# Designing a minibinder for an MD-2-related lipid-recognition protein

The target is the MD-2-related lipid-recognition domain-containing protein of Polypedilum vanderplanki.

Target sequence: MKIFIILLALLINETYGASVQKLFEMTKWENCAGKLPIEIFLEVNQTNMVPNKIYYSGHLDVSEKVSGPIEFSFETNKCDFSMQKCEKFNGVKLPGICEVLKNVNGPFYPVVKAFKPRLSCPILPGKYETMNSVVDVSPFAPLPVDGYTWVSTVKASSGEGKNRKLAMCLLMETKITLYKTRKNKN

Starting binder: GKLTKKEMISAAIDFIDEEKEKYKDSISDSALSLLNAFRQLLKEWRDRVGPDEIADPEDISSIIYNFRMIKDLAGGLPDLRKFVEELKKAAQ

In silico complex, binder last:
């Protein structure tokens, strides 16, 4: 399975230049729900937007240990650029985030690795910093995500059952536009 | 001949529906939510494209990447080998 996927990806990647290019502009980034164990203070470089990439710097402040099972939930709305018309999009829940963070081949590992100290479970109190880090969003560029501002509330919960509590709440707005560049050669 | 974008996207939607039915008694809530979210994007993509537009290799790579991401996040679903073979064959 892994070998097939790797070989196929290599062949497909040789064929694919980044012909479809979109700008992913993070127009809002806020902690929600008051004071929580994990607070996020990140900046996205908006003055030097690069197609299919998001550059970011900043820090996480963790005020108390976050342990046990951690679940991420994403509640997303798709809005027009004026923010006057929004439609609810399918929500996503990821209950085993700690296992996902350990996967060095997984989609979150570049983020895990980007922070100092490295993000890991249990999440210990402290300040976690990152500078000039990048998320490569080119695999999503062909999908019909442009033409909207995507408004997402991302929550992290820890614990099980009646002991489950909110550890992180983040409101994000991402404006995605089609970007076209003139190729010089190929 | 050539695989259209609508045919490619429909195959991906059909694959999602087949995986959901095949594993309906064992599929995790995480896998289901990711497959449903991706299915919605695929449906919107199919509505956006014209009937004669030909699939690019980048389109196919994006679909495969998203299925692999779902498999990695949700643990063991979907089984991509058969789907990838079908897309490669159809793209010839």
């Amino acid at each position: 399975m892994k070998i097939f996927i790797i070989l196929l990806a290599l062949l497909i990647n040789e064929t694919y230049g980044a012909s479809v290019q979109k700008l992913f502009e993070m127009t809002k980034w806020e902690n929600c729900a008051g004071k929580l164990p994990i607070e996020i203070f990140l900046e996205v470089n908006q003055t030097n937007m690069v197609p299919n990439k998001i550059y970011y710097s900043g820090h996480l402040d963790v005020s108390e240990k976050v342990s046990g099972p951690i679940e991420f939930s994403f509640e997303t709305n798709k809005c027009d650029f004026s923010m006057q018309k929004c439609e609810k999009f399918n929500g996503v829940k990821l209950p085993g985030i700690c296992e996902v963070l350990k996967n060095v081949n997984g989609p979150f590992y570049p983020v895990v690795k980007a922070f100092k100290p490295r993000l890991s479970c249990p999440i210990l109190p402290g300040k976690y910093e990152t500078m000039n880090s990048v998320v490569d969003v080119s695999p999503f560029a062909p999908l019909p995500v442009d033409g909207y501002t995507w408004v997402s509330t991302v929550k992290a919960s820890s614990g099980e059952g009646k002991n489950r509590k909110l550890a992180m709440c983040l409101l994000m707005e991402t404006k995605i536009t089609l970007y076209k560049t003139r190729k010089n050669k190929n | 001949g050539k695989l259209t974008k609508k045919e490619m996207i429909s195959a991906a939607i059909d694959f999602i529906d087949e995986e959901k039915e095949k594993y309906k008694d064992s599929i995790s809530d995480s896998a289901l939510s990711l497959l449903n979210a991706f299915r919605q994007l695929l449906k919107e993509w199919r509505d956006r494209v014209g009937p004669d537009e030909i699939a690019d290799p980048e389109d196919i790579s994006s679909i495969i990447y998203n299925f692999r991401m779902i498999k990695d996040l949700a643990g063991g679903l979907p089984d991509l080998r058969k789907f990838v073979e079908e897309l490669k064959k159809a793209a010839q």

All structures and effects described here come from computation, not from experiment.

## The binder's helical face and its surroundings

Problem: Binder Val84, in helix 4, has no lasting target contact. Does a variant with tyrosine in place of Val84 retain, exceed or fall short of the predicted binding of the baseline, the best design so far?

Solution: It retains it, and the starting binder stays the baseline. Tyrosine also fails to engage the target, which probably explains the tie.

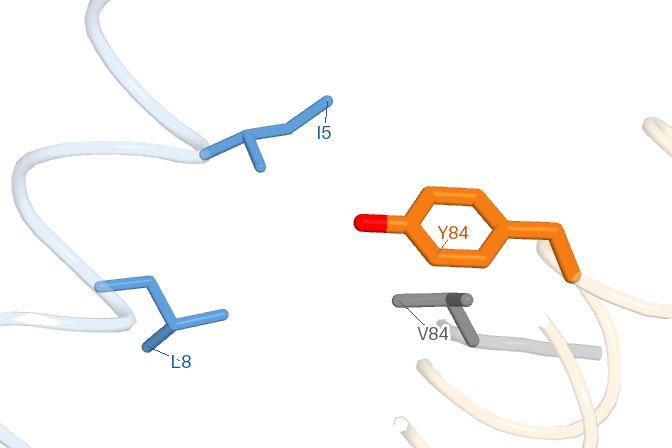
Tyrosine in place of Val84 near target Ile5 and Leu8, with the old side chain gray, the new one orange and target residues blue. Dashes in these pictures mark polar contacts in a single prediction; some don't hold up in repeat predictions, and the text doesn't count them.

Problem: Binder Gln40 rests on target Phe89, Lys71 is free of the target, and Leu73 meets target Leu94, Val100, Pro107 and Phe108. Should I prioritize tryptophan in place of Gln40, glutamate in place of Lys71 and tyrosine in place of Leu73?

Solution: No, predicted binding falls. Trp40 adds contact with target Lys78, Tyr73 loses Val100, and Glu71 stays free. The binder shifts, and its Glu44 loses a salt bridge to Lys78. The larger rings may disturb the fit, but no substitution is tested alone.

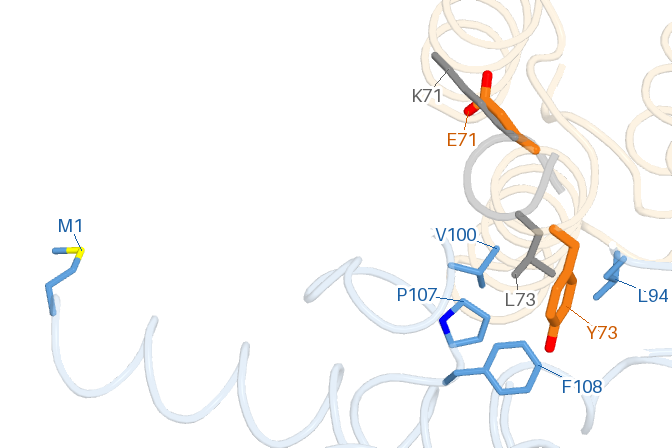
Tyrosine in place of Leu73 and glutamate in place of Lys71, with target Leu94, Val100, Pro107 and Phe108.

Problem: Binder Asp72 grazes target Asn103 and Asn105. If I introduce glutamate in place of Asp72, does predicted binding go down?

Solution: No, it holds steady, and the baseline stands. The binder shifts and the longer side chain hydrogen-bonds to Asn103. An exposed bond like this may gain little over bonding to water.

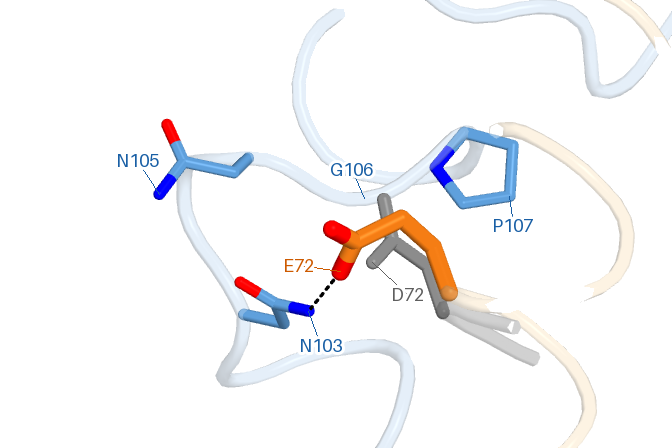
Glutamate in place of Asp72, with target Asn103, Asn105, Gly106 and Pro107.

## Leu41 and the start of helix 3

Problem: Binder Leu41 lies against target Phe89, Pro57 hydrogen-bonds through its backbone to target Tyr16, and Arg68 has no regular partner. How does predicted binding compare with phenylalanine in place of Leu41, methionine in place of Pro57 and phenylalanine in place of Arg68?

Solution: It falls far short of the baseline. Phe41 keeps Phe89 and reaches target Val145 and Trp150, while Met57 and Phe68 hold no contact. Crowding at 41 or losing a rigid proline at the helix start could be responsible.

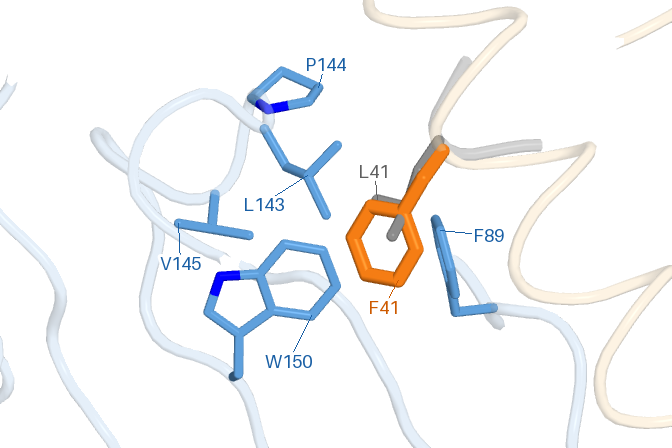
Phenylalanine in place of Leu41, with target Phe89, Val145 and Trp150.

Problem: Binder Ser62 hydrogen-bonds to the backbone of target Pro139 and touches Pro142. Should I prioritize tryptophan in place of Ser62, together with methionine in place of Pro57 (beside target Tyr16) and isoleucine in place of the unengaged Arg68?

Solution: No, predicted binding falls sharply, and the complex cannot be modelled reliably. Tryptophan may not fit the serine's space. However, this variant and the previous one both replace Pro57 and Arg68, so those positions are also suspect.

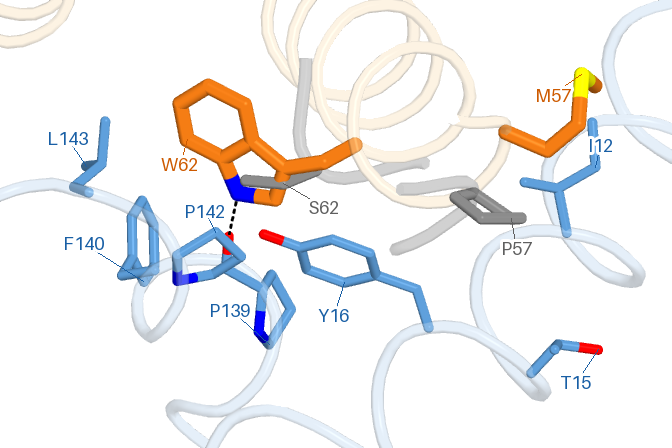
Tryptophan in place of Ser62 and methionine in place of Pro57, with target Tyr16, Pro139, Phe140 and Pro142.

Problem: Binder Glu58 leans on target Tyr16 and hydrogen-bonds to it through its own backbone. If I introduce glutamine in place of Glu58, does predicted binding go down?

Solution: No, it goes up, and this variant becomes the baseline. Gln58 hydrogen-bonds to target Ser19 and the backbone of Val20, and rests on Pro142. Its neutral amide can donate as well as accept hydrogen bonds, which may suit this loop in the present design.

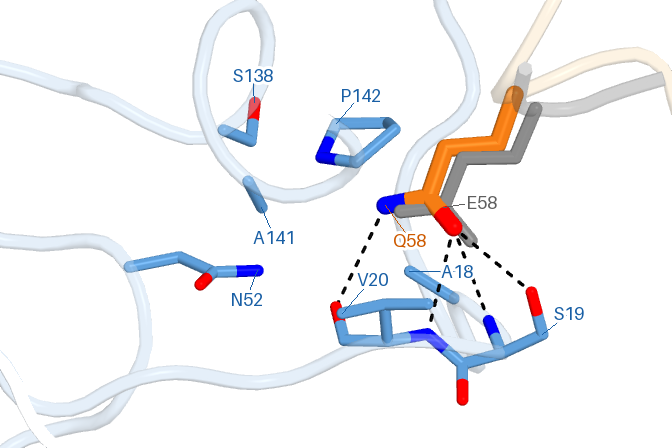
Glutamine in place of Glu58, with target Ser19, Val20 and Pro142.

## Helix 2 and the target's strands

Problem: Binder Ala37 sits against target Phe89, while Glu53 and Lys88 lie clear of the target. With glycine in place of Ala37 and leucine in place of both Glu53 and Lys88, does the variant retain, exceed or fall short of the baseline's predicted binding?

Solution: It exceeds it, and all three substitutions join Gln58 in the baseline. Gly37 only skims target Phe89 and Asn90, and neither leucine engages the target. Binder Ser33 gains hydrogen bonds to target Asn90 and Gly91, while binder Asn36 loses its bond to Asn90. Helix 2 seems to resettle, but the contacts do not reveal which substitution helps.

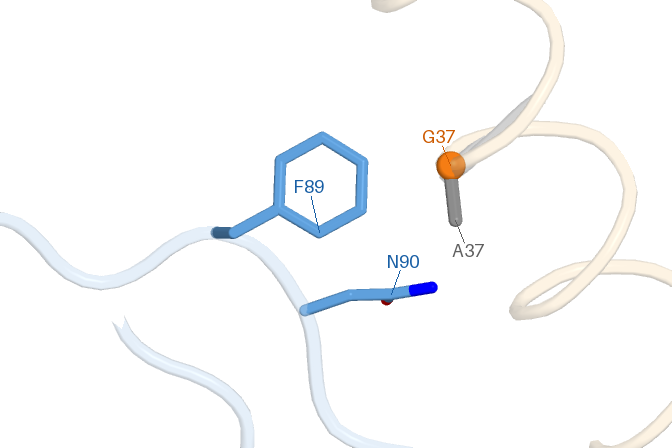
Glycine in place of Ala37, with target Phe89 and Asn90.

Problem: Binder Ser30 and Ser62 hydrogen-bond to the backbones of target Lys93 and Pro139 respectively, and Arg81 makes no contact. Should I prioritize lysine in place of Ser30, aspartate in place of Ser62 and isoleucine in place of Arg81?

Solution: No, predicted binding plunges, and no dependable bound arrangement emerges. Lysine may be repelled by Lys93, and aspartate cannot ordinarily donate the serine's hydrogen bond. Either is plausible, but neither is isolated.

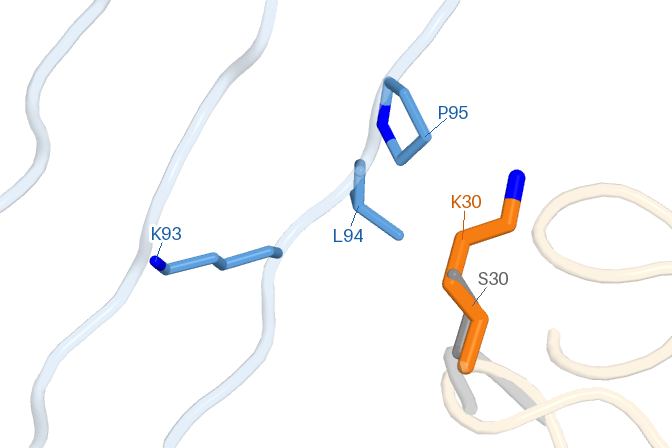
Lysine in place of Ser30, with target Lys93, Leu94 and Pro95.

## Around binder positions 58 and 37

Problem: Binder Arg48 touches target Pro144 and forms a salt bridge with Asp146, Gln58 bonds to target Ser19 and Val20, and Arg81 is unengaged. If I introduce valine in place of Arg48, leucine in place of Gln58 and aspartate in place of Arg81, does predicted binding go down?

Solution: No, it holds steady, and the baseline is kept. Val48 and Asp81 have no partner, and Leu58 merely brushes target Pro142. The lost salt bridge and hydrogen bonds appear dispensable, unless the substitutions offset one another.

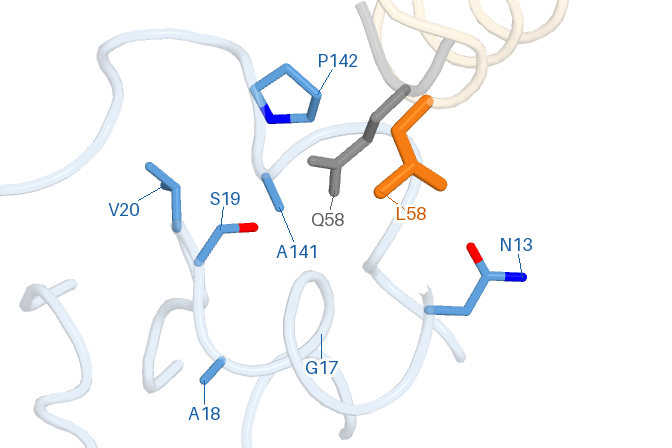
Leucine in place of Gln58, with target Ala18, Ser19, Val20 and Pro142.

Problem: Binder Gln58 contacts target Ala18, Ser19, Val20 and Pro142. Does restoring glutamate in place of Gln58 retain, exceed or fall short of the baseline's predicted binding?

Solution: It retains it, and Gln58 stays. Glu58 now lies against Ser19 and hydrogen-bonds to it. Glutamine's earlier advantage therefore seems to depend on the rest of the design.

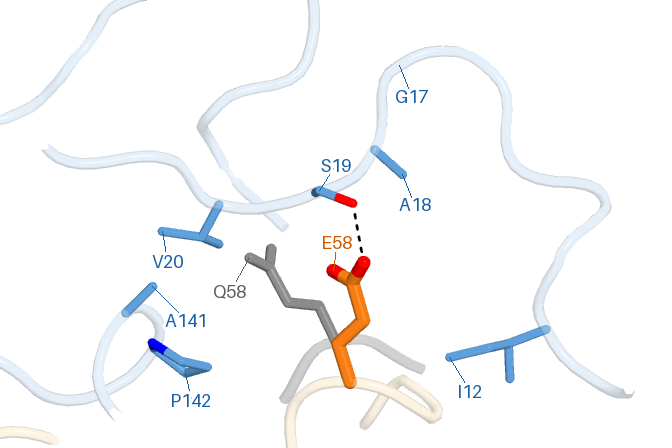
Glutamate in place of Gln58, with target Ala18, Ser19, Val20 and Pro142.

Problem: Binder Gly37 lightly touches target Phe89 and Asn90. Should I prioritize going back to alanine in place of Gly37?

Solution: There is no particular reason to, as predicted binding is about the same. The methyl group fits against both residues. Glycine is kept, but it is unlikely to explain the earlier gain alone.

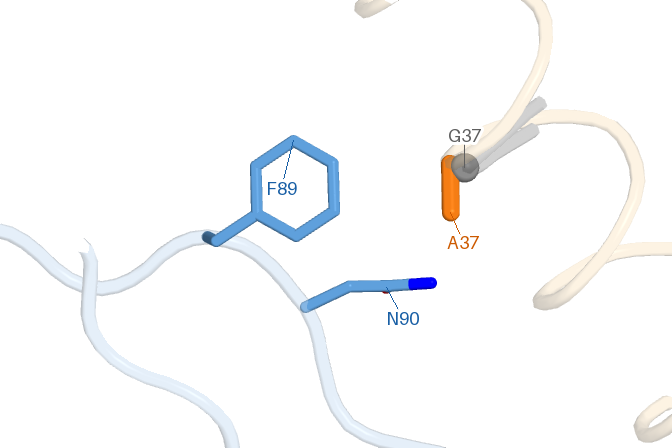
Alanine in place of Gly37, with target Phe89 and Asn90.

## Binder position 72 and helix 2

Problem: Binder Glu44 pairs with target Lys78 and touches Pro144, Gln58 bonds to target Ser19 and Val20, and Asp72 skirts target Val100, Asn103 and Asn105 to Pro107. If I introduce aspartate in place of Glu44, alanine in place of Gln58 and phenylalanine in place of Asp72, does predicted binding go down?

Solution: No, it holds steady, leaving the baseline unchanged. Asp44 keeps the salt bridge, Ala58 only grazes target Ala18 and Pro142, and Phe72 settles against Val100, Asn103, Gly106 and Pro107. Position 58 again looks tolerant.

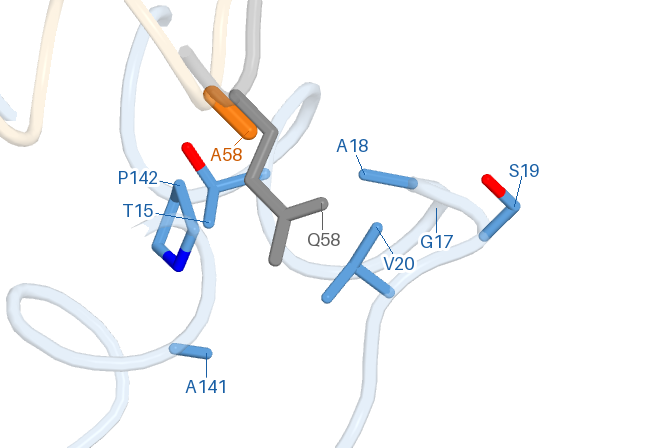
Alanine in place of Gln58, with target Ala18, Ser19, Val20 and Pro142.

Problem: Binder Asp72 makes only glancing contact around target Asn103. How does phenylalanine in place of Asp72, on its own, compare with the baseline's predicted binding?

Solution: It retains it and is not adopted. The ring makes the same contacts as in the previous variant, while binder Met69 again loses target Phe140. The gain and loss may cancel.

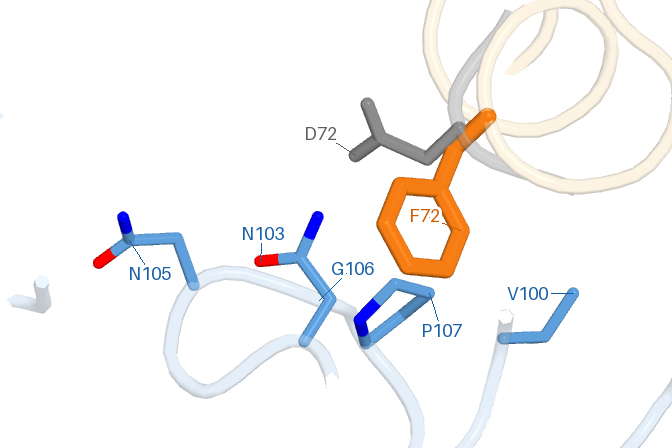
Phenylalanine in place of Asp72, with target Val100, Asn103, Gly106 and Pro107.

Problem: Binder Gly37 skims target Phe89 and Asn90, Trp45 covers target Pro142, Leu143 and Pro144, and Asp72 brushes the Asn103 loop. Should I prioritize aspartate in place of Gly37, arginine in place of Trp45 and tyrosine in place of Asp72?

Solution: No, predicted binding falls steeply, and the binder's placement becomes uncertain. Since position 72 accepts phenylalanine, the likelier causes are a charge pressed against Phe89 or the loss of tryptophan's broad nonpolar face.

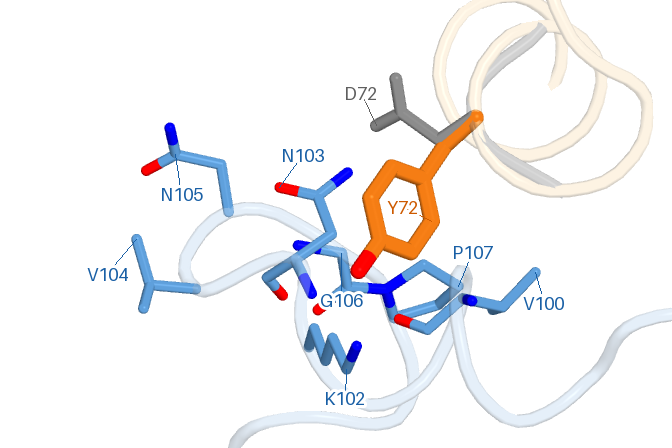
Tyrosine in place of Asp72, overlaid on the baseline's pose, with target Val100, Asn103, Asn105 and Pro107.

Problem: Binder Leu34 rests on target Val92, Asp72 grazes the Asn103 loop, and Arg81 has no partner. If I introduce phenylalanine in place of both Leu34 and Asp72, plus isoleucine in place of Arg81, does predicted binding go down?

Solution: Yes, it drops. Phe34 still meets Val92, Phe72 meets target Val100, Gly106 and Pro107, and Ile81 stays free. Binder Ser33 loses its hold on target Asn90 and Val92. Phe72 alone is neutral, so crowding by Phe34 is plausible, though Ile81 may contribute.

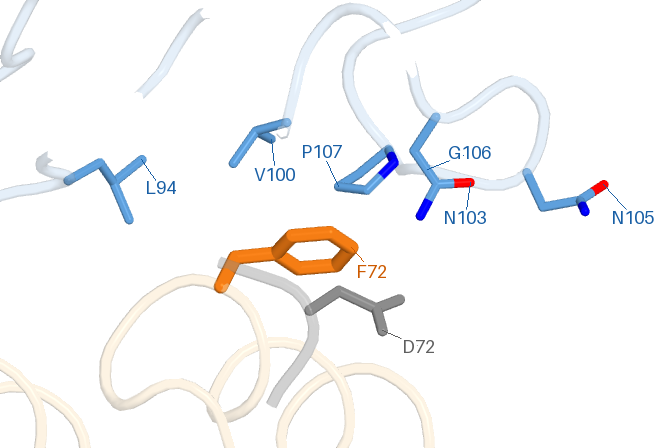
Phenylalanine in place of Asp72, with target Val100, Gly106 and Pro107.

Problem: Binder Ser33 hydrogen-bonds to target Asn90 and Gly91 and touches Val92. Does threonine in place of Ser33 retain, exceed or fall short of the baseline's predicted binding?

Solution: It retains it, and serine stays. Thr33 keeps only the Val92 contact, while binder Asp72 gains target Pro107. The serine's hydrogen bonds appear not to be essential.

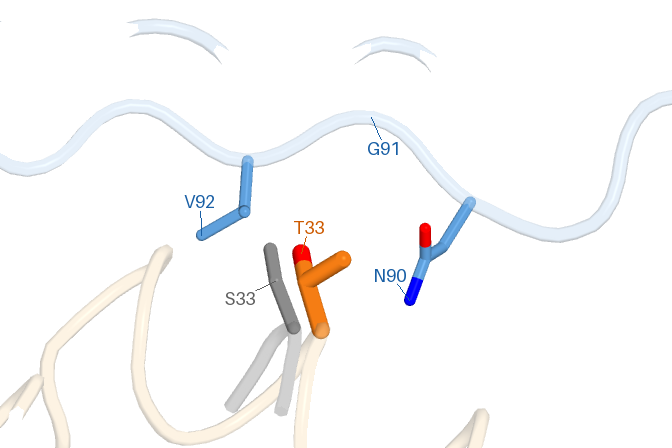
Threonine in place of Ser33, with target Asn90, Gly91 and Val92.

## What this target wants from a binder

The best design carries Gly37, Leu53, Gln58 and Leu88. Its interface is modelled with confidence, and its predicted binding is far better than the starting binder's.

Final binder: GKLTKKEMISAAIDFIDEEKEKYKDSISDSALSLLNGFRQLLKEWRDRVGPDLIADPQDISSIIYNFRMIKDLAGGLPDLRKFVEELLKAAQ

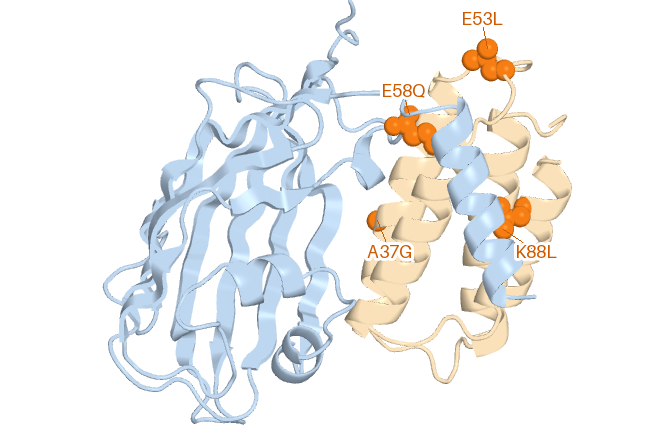
The final complex, with the target pale blue, the binder pale orange and the side chains that differ from the start as orange spheres.

The predictions favor a largely nonpolar face on binder helices 2 and 3. Leu34 and Leu41 meet target Val92 and Phe89, while Phe38 and Trp45 cover the target's Pro142 to Pro144 loop. Tyr65, Met69 and Leu73 lie across target Pro139, Phe140, Pro107, Phe108 and Leu94.

Around that face, the favored binder has small hydrogen-bond donors at 30 and 62, glycine or alanine at 37, proline at 57 and an acid at 44 facing target Lys78. Binder positions 58 and 72 tolerate varied side chains, and extra contacts at 72 bring no predicted gain.

The predictions argue against bulky rings at binder positions 34, 40, 41, 62 and 73, charges at 30, 37, 45 and 62, and replacing Pro57. These warnings all come from combined substitutions, so each marks a risk rather than an established individual cause.